# Reading the surface of an XRE-family regulator with a minibinder

The surface our binder covers is mostly helical, with adjoining loops and a little strand. It mixes nonpolar side chains with amides and charges, and belongs to an XRE-family transcriptional regulator from Cyanophyceae.

The target sequence: MNSGNIYCRLAVLMAEKDPKLSQHKLAADTGLGITTINRLFNNKFNRVDLNTVKTLCQYFGCQIGDLFVLR

The starting design, an 86-residue minibinder: SSEEERLFLEVFRAVRNRGYSPKTALEQLYAIVEDSIATYPGGDGLPSPAENKAAMLAVMEQIRAEYPDDPELRAAYDEIRAKLEQ

Predicted structure:
Amino acid sequence: MNSGNIYCRLAVLMAEKDPKLSQHKLAADTGLGITTINRLFNNKFNRVDLNTVKTLCQYFGCQIGDLFVLR
Amino acid sequence: SSEEERLFLEVFRAVRNRGYSPKTALEQLYAIVEDSIATYPGGDGLPSPAENKAAMLAVMEQIRAEYPDDPELRAAYDEIRAKLEQ
């Protein structure tokens, strides 16, 4: 579980893009698993696949540093 | 927990930063929290529906205190609180 320095801004990016964008719709649009999205959304992850990072950055039109930050 | 509360406040701030009123930002935060509850996949380490509701209630109190003279926000607060406590 991620309780350390890396923080995922997925929830913020979803709200910025469309506050009505659901995690279920994000999973459908991206092909990513709902559990993967839920863990990133809640910052309850300890690893992430590079394909997941690429897919989300492409979906939101952002850079990796917009999705993940150090805290 | 404080982690869920921090997350929800950051979402509220993100919506506010896009120019939405406190009332609208609270309503949009609620929709996001409802989605998180509805898409809960089960499993260890993820916040449960009850934990998400508790965090939302705590965050709503912080937001209400930040805008004490906003009757539209207070009306949205009352409506959402009633829904969460059903």

The binder approaches with two helices and a loop. All structures and effects here come from computation, and none has been measured in an experiment. Each round makes one or two replacements in the binder and compares the result with the baseline, the best design up to that point.

## 1. Leu7 to Phe

Leu7, in the binder's first helix, rests against the target's Phe41. Which way does binding move with Phe in its place?

Prediction: sharply downward. The variant has no reliable placement on the target, so we keep Leu. Aromatic rings often pack well together, but this site may lack room for another rigid ring.

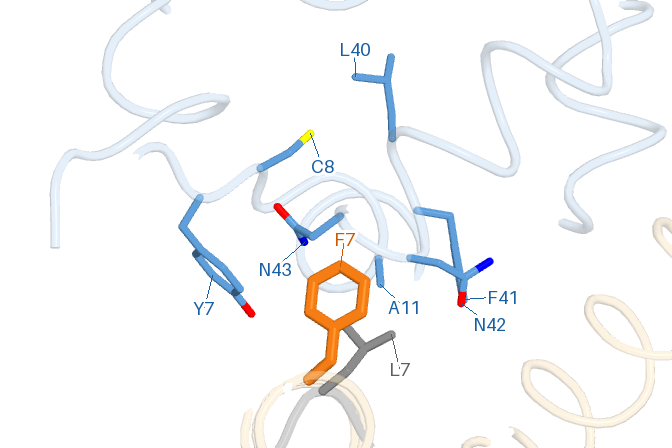
Leu7 to Phe near the target's Ala11, Phe41 and Asn42, with the old side chain gray, the new one orange and target residues blue. These views use one predicted model apiece and draw its polar contacts as dashes; the text goes by what most predictions agree on, which may be fewer bonds.

## 2. Asp35 to Asn

Asp35, in the second helix, touches the target's Ser22 and hydrogen-bonds to the backbone of Gln23. What does Asn do to affinity?

Prediction: it lowers affinity greatly, and Asp stays. The binding geometry becomes uncertain. Asn has nearly the same shape, so the charge probably matters: a carboxylate is a stronger acceptor for a backbone NH than an amide is.

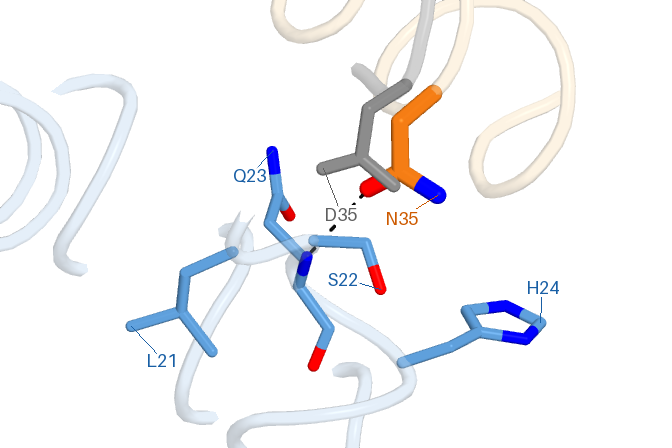
Asp35 to Asn beside the target's Ser22 and Gln23.

## 3. Arg18 to Leu

Arg18, in the first helix, lies against the target's Glu16 and hydrogen-bonds to its backbone. Is binding better with Leu, or not?

Prediction: it is far worse, and the baseline stands. No dependable complex emerges. Leu's side chain cannot donate a hydrogen bond, which may be what this site needs.

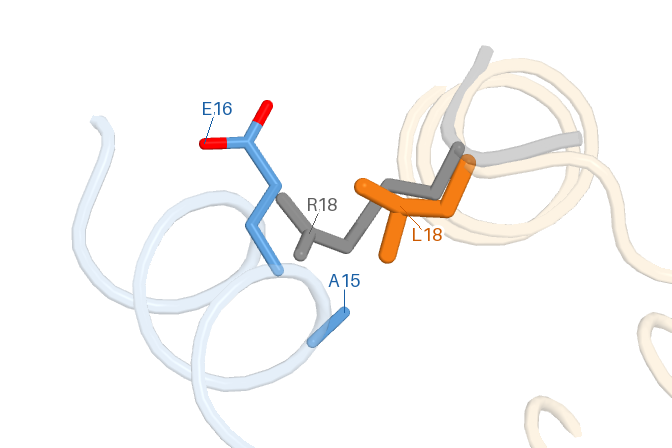
Arg18 to Leu beside the target's Ala15 and Glu16.

## 4. Arg18 to Lys and Ser36 to His

Arg18 still holds the target's Glu16, while Ser36, in the second helix, only grazes Gln23, Asn38, Phe41 and Asn42. Would you expect this pair to improve on the baseline?

Prediction: no, it is a step backward, and neither replacement is kept. The placement is too uncertain to read contacts from. Lys may bond less well or His may crowd its neighbours, and we cannot separate the two.

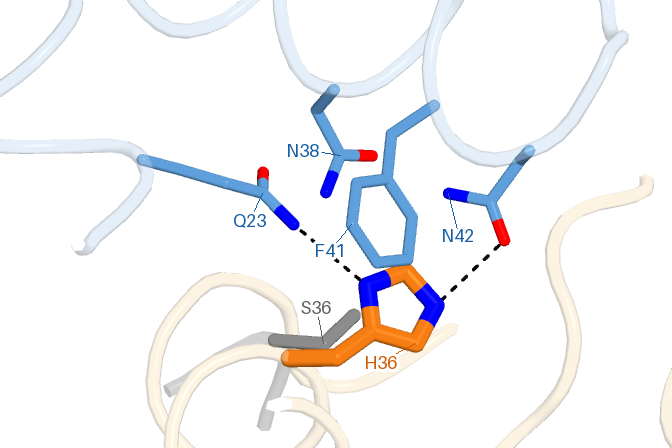
Ser36 to His among the target's Gln23, Asn38, Phe41 and Asn42.

## 5. Leu7 to Arg and Gln28 to Tyr

Leu7 meets the target's Phe41, and Gln28, in the second helix, meets Pro19. Is this variant worth synthesizing for tighter binding?

Prediction: yes, it looks far better, and it becomes the baseline. Arg7 lies against the target's Ala11 and Asn42, hydrogen-bonding to Asn42 and the Phe41 backbone. Tyr28 covers Pro19 and Lys20.

Elsewhere, the binder's Arg18 gains Pro19 and a bond to the Lys17 backbone, and its Thr39 reaches Asn38, while its Glu3 loses a salt bridge to Lys44. Both the new bonds and the broader packing could help, so the credit belongs to the pair.

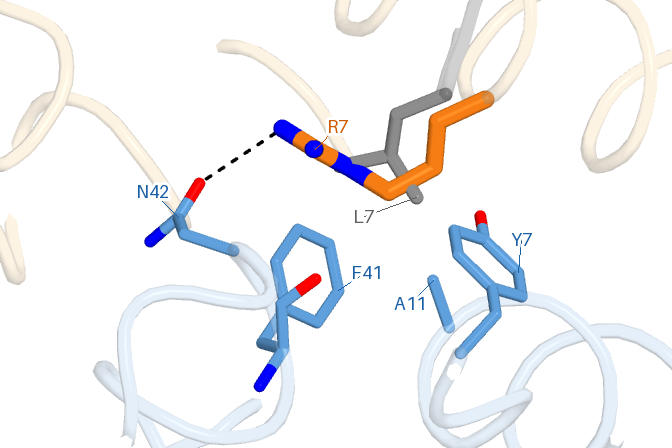
Leu7 to Arg near the target's Ala11, Phe41 and Asn42.

## 6. Glu10 to Val and Ala14 to Asn

Both sit in the first helix. Glu10 forms a salt bridge with the target's Arg71, and Ala14 just brushes Val12, Ala15 and Glu16. In which direction does binding go?

Prediction: steeply downward, and we discard both. The complex is no longer well defined. Val cannot form the salt bridge and Asn may crowd a close approach, so either could be responsible.

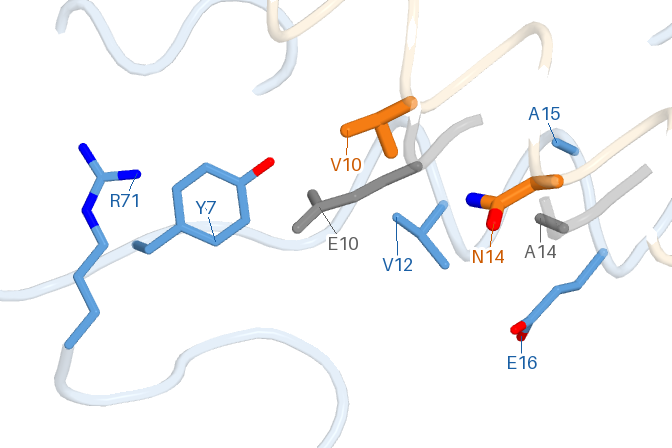
Glu10 to Val and Ala14 to Asn, with the target's Val12, Ala15, Glu16 and Arg71.

## 7. Tyr28 to Asp

Tyr28 lies across the target's Pro19 and Lys20. What happens to affinity with Asp here?

Prediction: it falls a long way, so Tyr remains. Asp still touches Pro19 and even forms a salt bridge with Lys20. An exposed charge pair competes with water, and apparently cannot make up for a broad ring against proline.

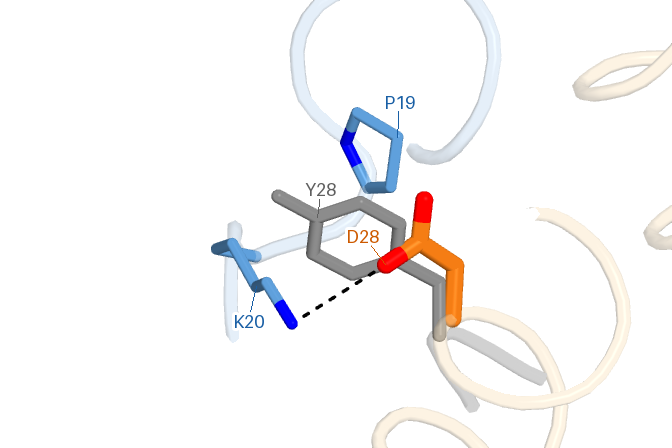
Tyr28 to Asp beside the target's Pro19 and Lys20.

## 8. Leu46 to Val

Leu46, in the binder's loop, nestles against the target's Arg39, Asn42 and Lys44. Does Val bind better, or not?

Prediction: it binds worse and is set aside. Val keeps Asn42 and Lys44 but loses Arg39, and the binder's Asp44 also loses its salt bridge to that arginine. Val seems too short to span the site.

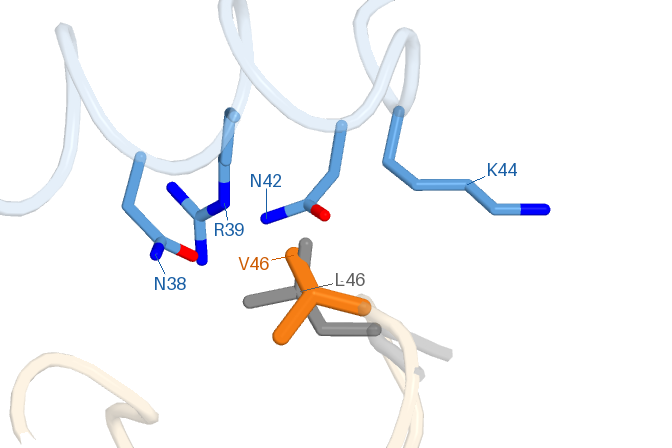
Leu46 to Val near the target's Arg39, Asn42 and Lys44.

## 9. Val15 to Ile and Leu46 to Met

Val15, in the first helix, touches the target's Pro19, and Leu46 spans Arg39, Asn42 and Lys44. Would you call this variant an improvement?

Prediction: yes, and both replacements enter the baseline. Each keeps its partners, while the binder's Ile32 slips off Phe41. The contacts do not explain the gain, though a snugger fit at either site is possible.

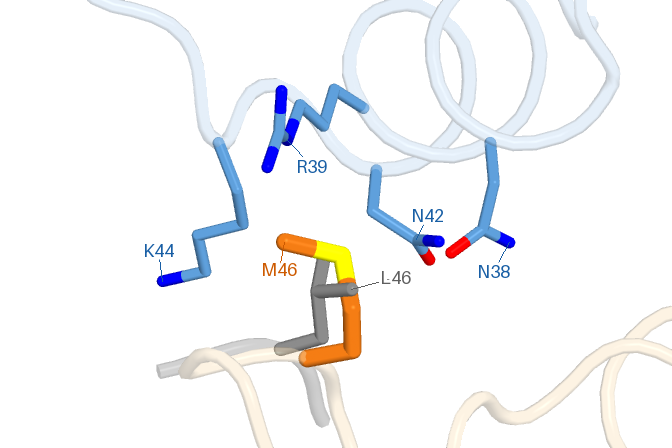
Leu46 to Met near the target's Arg39, Asn42 and Lys44.

## 10. Arg7 to Lys

Arg7 touches the target's Ala11 and Asn42, and bonds to Asn42 and the Phe41 backbone. Is the Lys variant worth making?

Prediction: yes, it likely binds more tightly, and we carry it forward. Lys preserves those hydrogen bonds and now packs against Ala11 and Phe41. Its slimmer tip may deliver a positive donor while letting the chain settle against the ring.

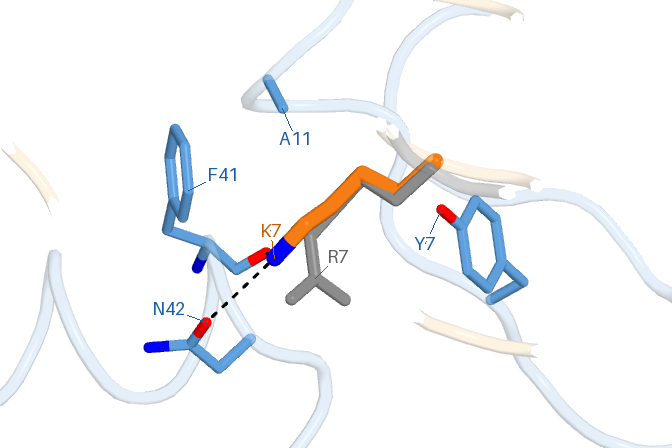
Arg7 to Lys near the target's Ala11, Phe41 and Asn42.

## 11. Lys7 to Glu and Asp35 to Asn

Lys7 touches the target's Ala11 and bonds to Phe41 and Asn42. Asp35 touches Ser22 and bonds to the Gln23 backbone. Which way does binding shift?

Prediction: far downward, leaving the baseline as it is. The binder changes position. Glu7 pairs with the target's Arg71, while Asn35 touches Phe41 and bonds to the backbones of Leu21 and Gln23. The binder's Arg6 leaves Arg71, and its Val11 leaves Ala11. Altering two anchors together probably undoes the original fit, despite the fresh bonds.

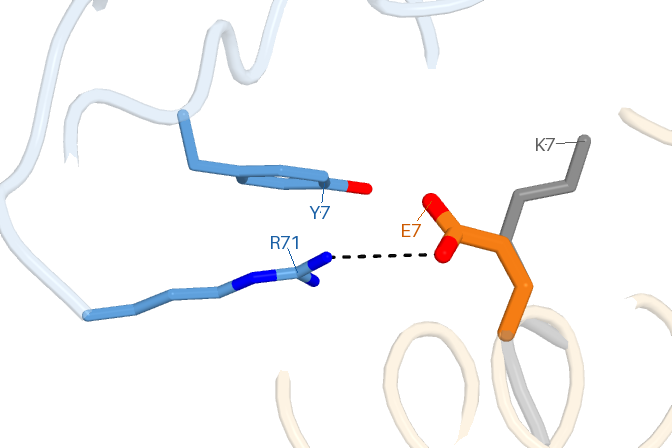
Lys7 to Glu near the target's Tyr7 and Arg71, with the old binder laid onto the new pose.

## 12. Glu3 to Asp and Ile15 to Gln

In the first helix, Glu3 hardly reaches the target's Tyr7, and Ile15 rests on Pro19. What does this pair do to affinity?

Prediction: it lowers affinity substantially, and neither is retained. Asp3 has no lasting partner. Gln15 touches the target's Ala15 and Pro19 and bonds to the Ala15 backbone.

The binder's Tyr20, Ile32 and Ser36 gain contacts, but its Val11 loses Val12 and its Arg18 loses Lys17 and Pro19. A polar group may disturb the packing around Pro19, although Gln is not tested alone.

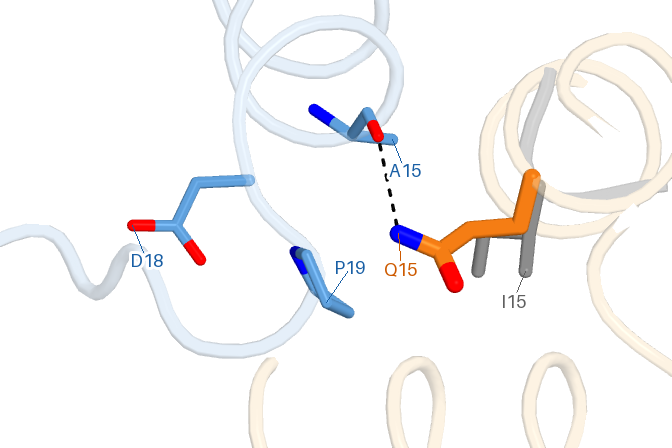
Ile15 to Gln beside the target's Ala15 and Pro19.

## 13. Ala14 to Tyr

Ala14 makes only glancing contact with the target's Val12, Ala15 and Glu16. Is binding better with Tyr, or not?

Prediction: it is much worse, so Ala stays. Tyr packs against Val12 and Glu16 and hydrogen-bonds to Arg9, and the binder's Ile15 and Ile32 add contacts too. Yet its Arg18 again lets go of Lys17 and Pro19. The ring may act as a wedge where the helices need to lie close.

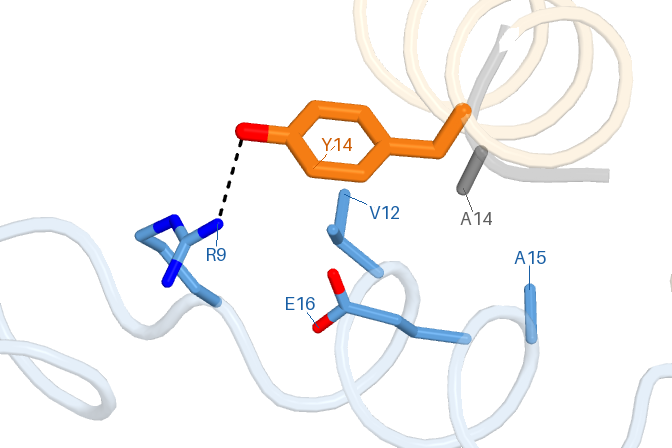
Ala14 to Tyr among the target's Arg9, Val12, Ala15 and Glu16.

## 14. Ser36 to Leu

Ser36 sits at the edge of contact with the target's Gln23, Phe41 and Asn42. Would you expect Leu to improve on the baseline?

Prediction: no, it is a step back, and we do not adopt it. Leu does reach Phe41, but it probably shields the nearby amides from water without offering them a hydrogen bond.

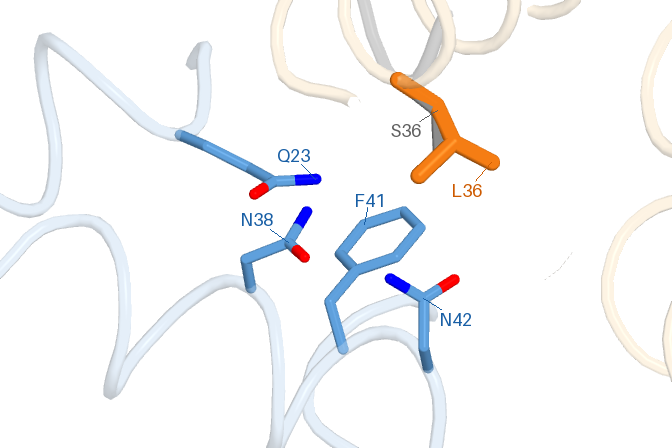
Ser36 to Leu among the target's Gln23, Asn38, Phe41 and Asn42.

## 15. Ser36 to Asn

We begin from the same Ser, loosely facing the target's Gln23, Phe41 and Asn42. Is the Asn variant worth synthesizing?

Prediction: yes, likely so, and it becomes the baseline. Asn touches Phe41 and hydrogen-bonds to Gln23, Asn38 and Asn42, while the binder's Ile32 regains Phe41. Asn is close to Leu in size, so its ability to both donate and accept bonds is the likely advantage.

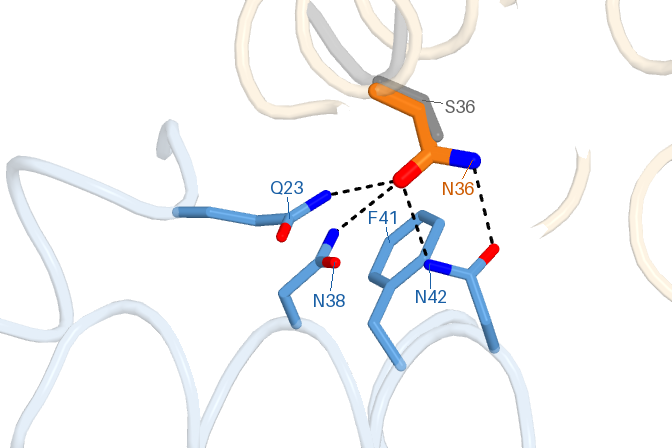
Ser36 to Asn among the target's Gln23, Asn38, Phe41 and Asn42.

## 16. Arg18 to His and Met46 to Gln

Arg18 bonds to the backbones of the target's Glu16 and Lys17 and touches Glu16 and Pro19. Met46 spans Arg39, Asn42 and Lys44. Which way does binding go?

Prediction: there is no clear movement, so the baseline is retained. His18 keeps only Glu16, including the backbone bond. Gln46 lies against Arg39 and Lys44 and bonds to Asn42 and the Lys44 backbone. Both may be tolerated, or a gain at one may offset a loss at the other.

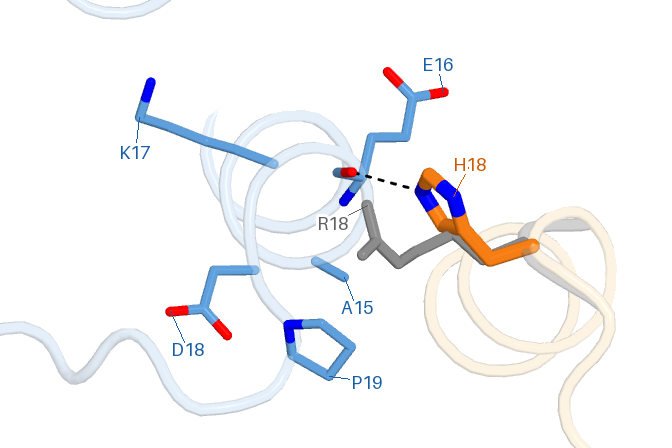
Arg18 to His beside the target's Glu16, Lys17 and Pro19.

## 17. Lys7 to Glu

Lys7 lies against the target's Ala11 and Phe41, bonding to Asn42 and the Phe41 backbone. What does Glu alone do to affinity?

Prediction: it lowers affinity, and Lys stays. Glu trades all those contacts for a hydrogen bond to the target's Tyr7. A carboxylate cannot donate to a backbone carbonyl, which probably accounts for the loss. The larger drop in round 11 suggests that Asn35 did additional harm there.

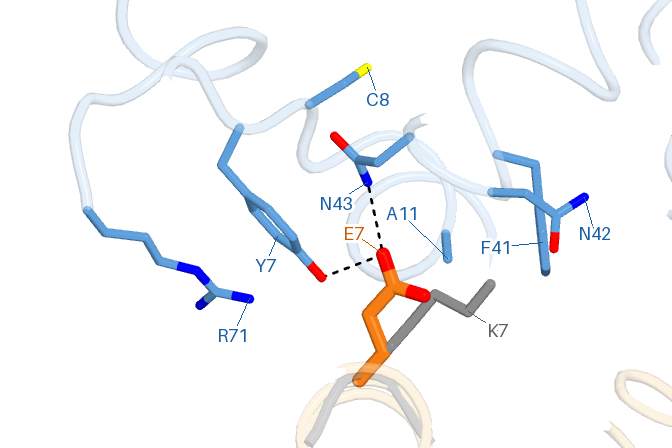
Lys7 to Glu near the target's Tyr7, Ala11, Phe41 and Asn42.

## 18. Met46 to Leu

Met46 rests against the target's Arg39, Asn42 and Lys44. Is binding better with Leu restored, or not?

Prediction: it is essentially unchanged, and we keep Met. Leu reaches the same partners, so either seems long enough. This points to Ile15 as the likelier source of the gain in round 9, although the baseline has changed since then.

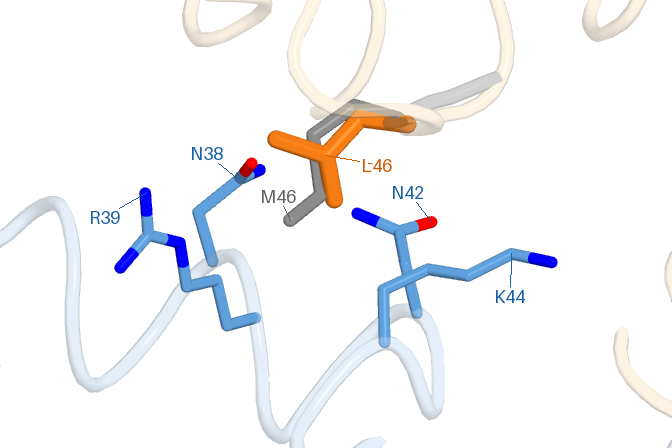
Met46 to Leu near the target's Arg39, Asn42 and Lys44.

## What this target wants

The best design comes from round 15 and carries Leu7 to Lys, Val15 to Ile, Gln28 to Tyr, Ser36 to Asn and Leu46 to Met. It is predicted to bind far better than the start, with a confidently modelled interface.

Its sequence: SSEEERKFLEVFRAIRNRGYSPKTALEYLYAIVEDNIATYPGGDGMPSPAENKAAMLAVMEQIRAEYPDDPELRAAYDEIRAKLEQ

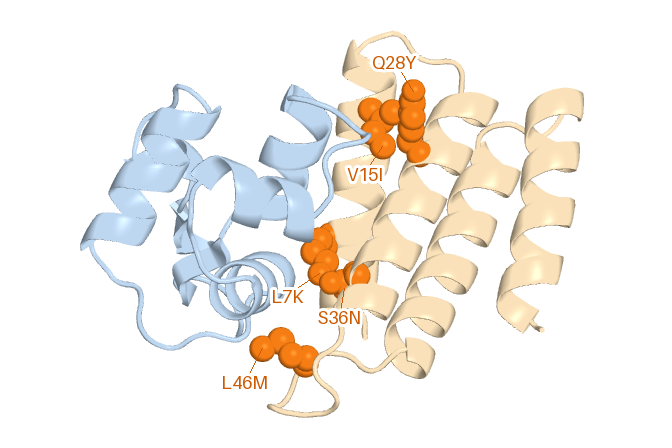
The final complex, with the target pale blue, the binder pale orange and side chains that differ from the start as orange spheres.

On the binder's first helix, the predictions favor a long, positive donor at position 7, Lys ahead of Arg, for the target's Phe41 backbone and Asn42. They favor a small residue at 14, nonpolar Ile at 15 against Pro19, and a donor such as Arg at 18 for the Glu16 backbone. Glu10 keeps its salt bridge to Arg71, though its contribution is not isolated.

On the second helix, they favor Tyr28 over the target's Pro19 and Lys20, charged Asp35 at the Gln23 backbone, and Asn36 among the amides beside Phe41. In the loop, position 46 appears to need enough length to reach Arg39, which Met and Leu both supply.

The predictions argue against Phe or Glu at binder position 7, Tyr at 14, Leu at 18 or 36, Asp at 28, Asn at 35 and Val at 46. They also caution against chasing a new contact for its own sake, since several variants add a salt bridge or hydrogen bond and are still predicted to bind worse.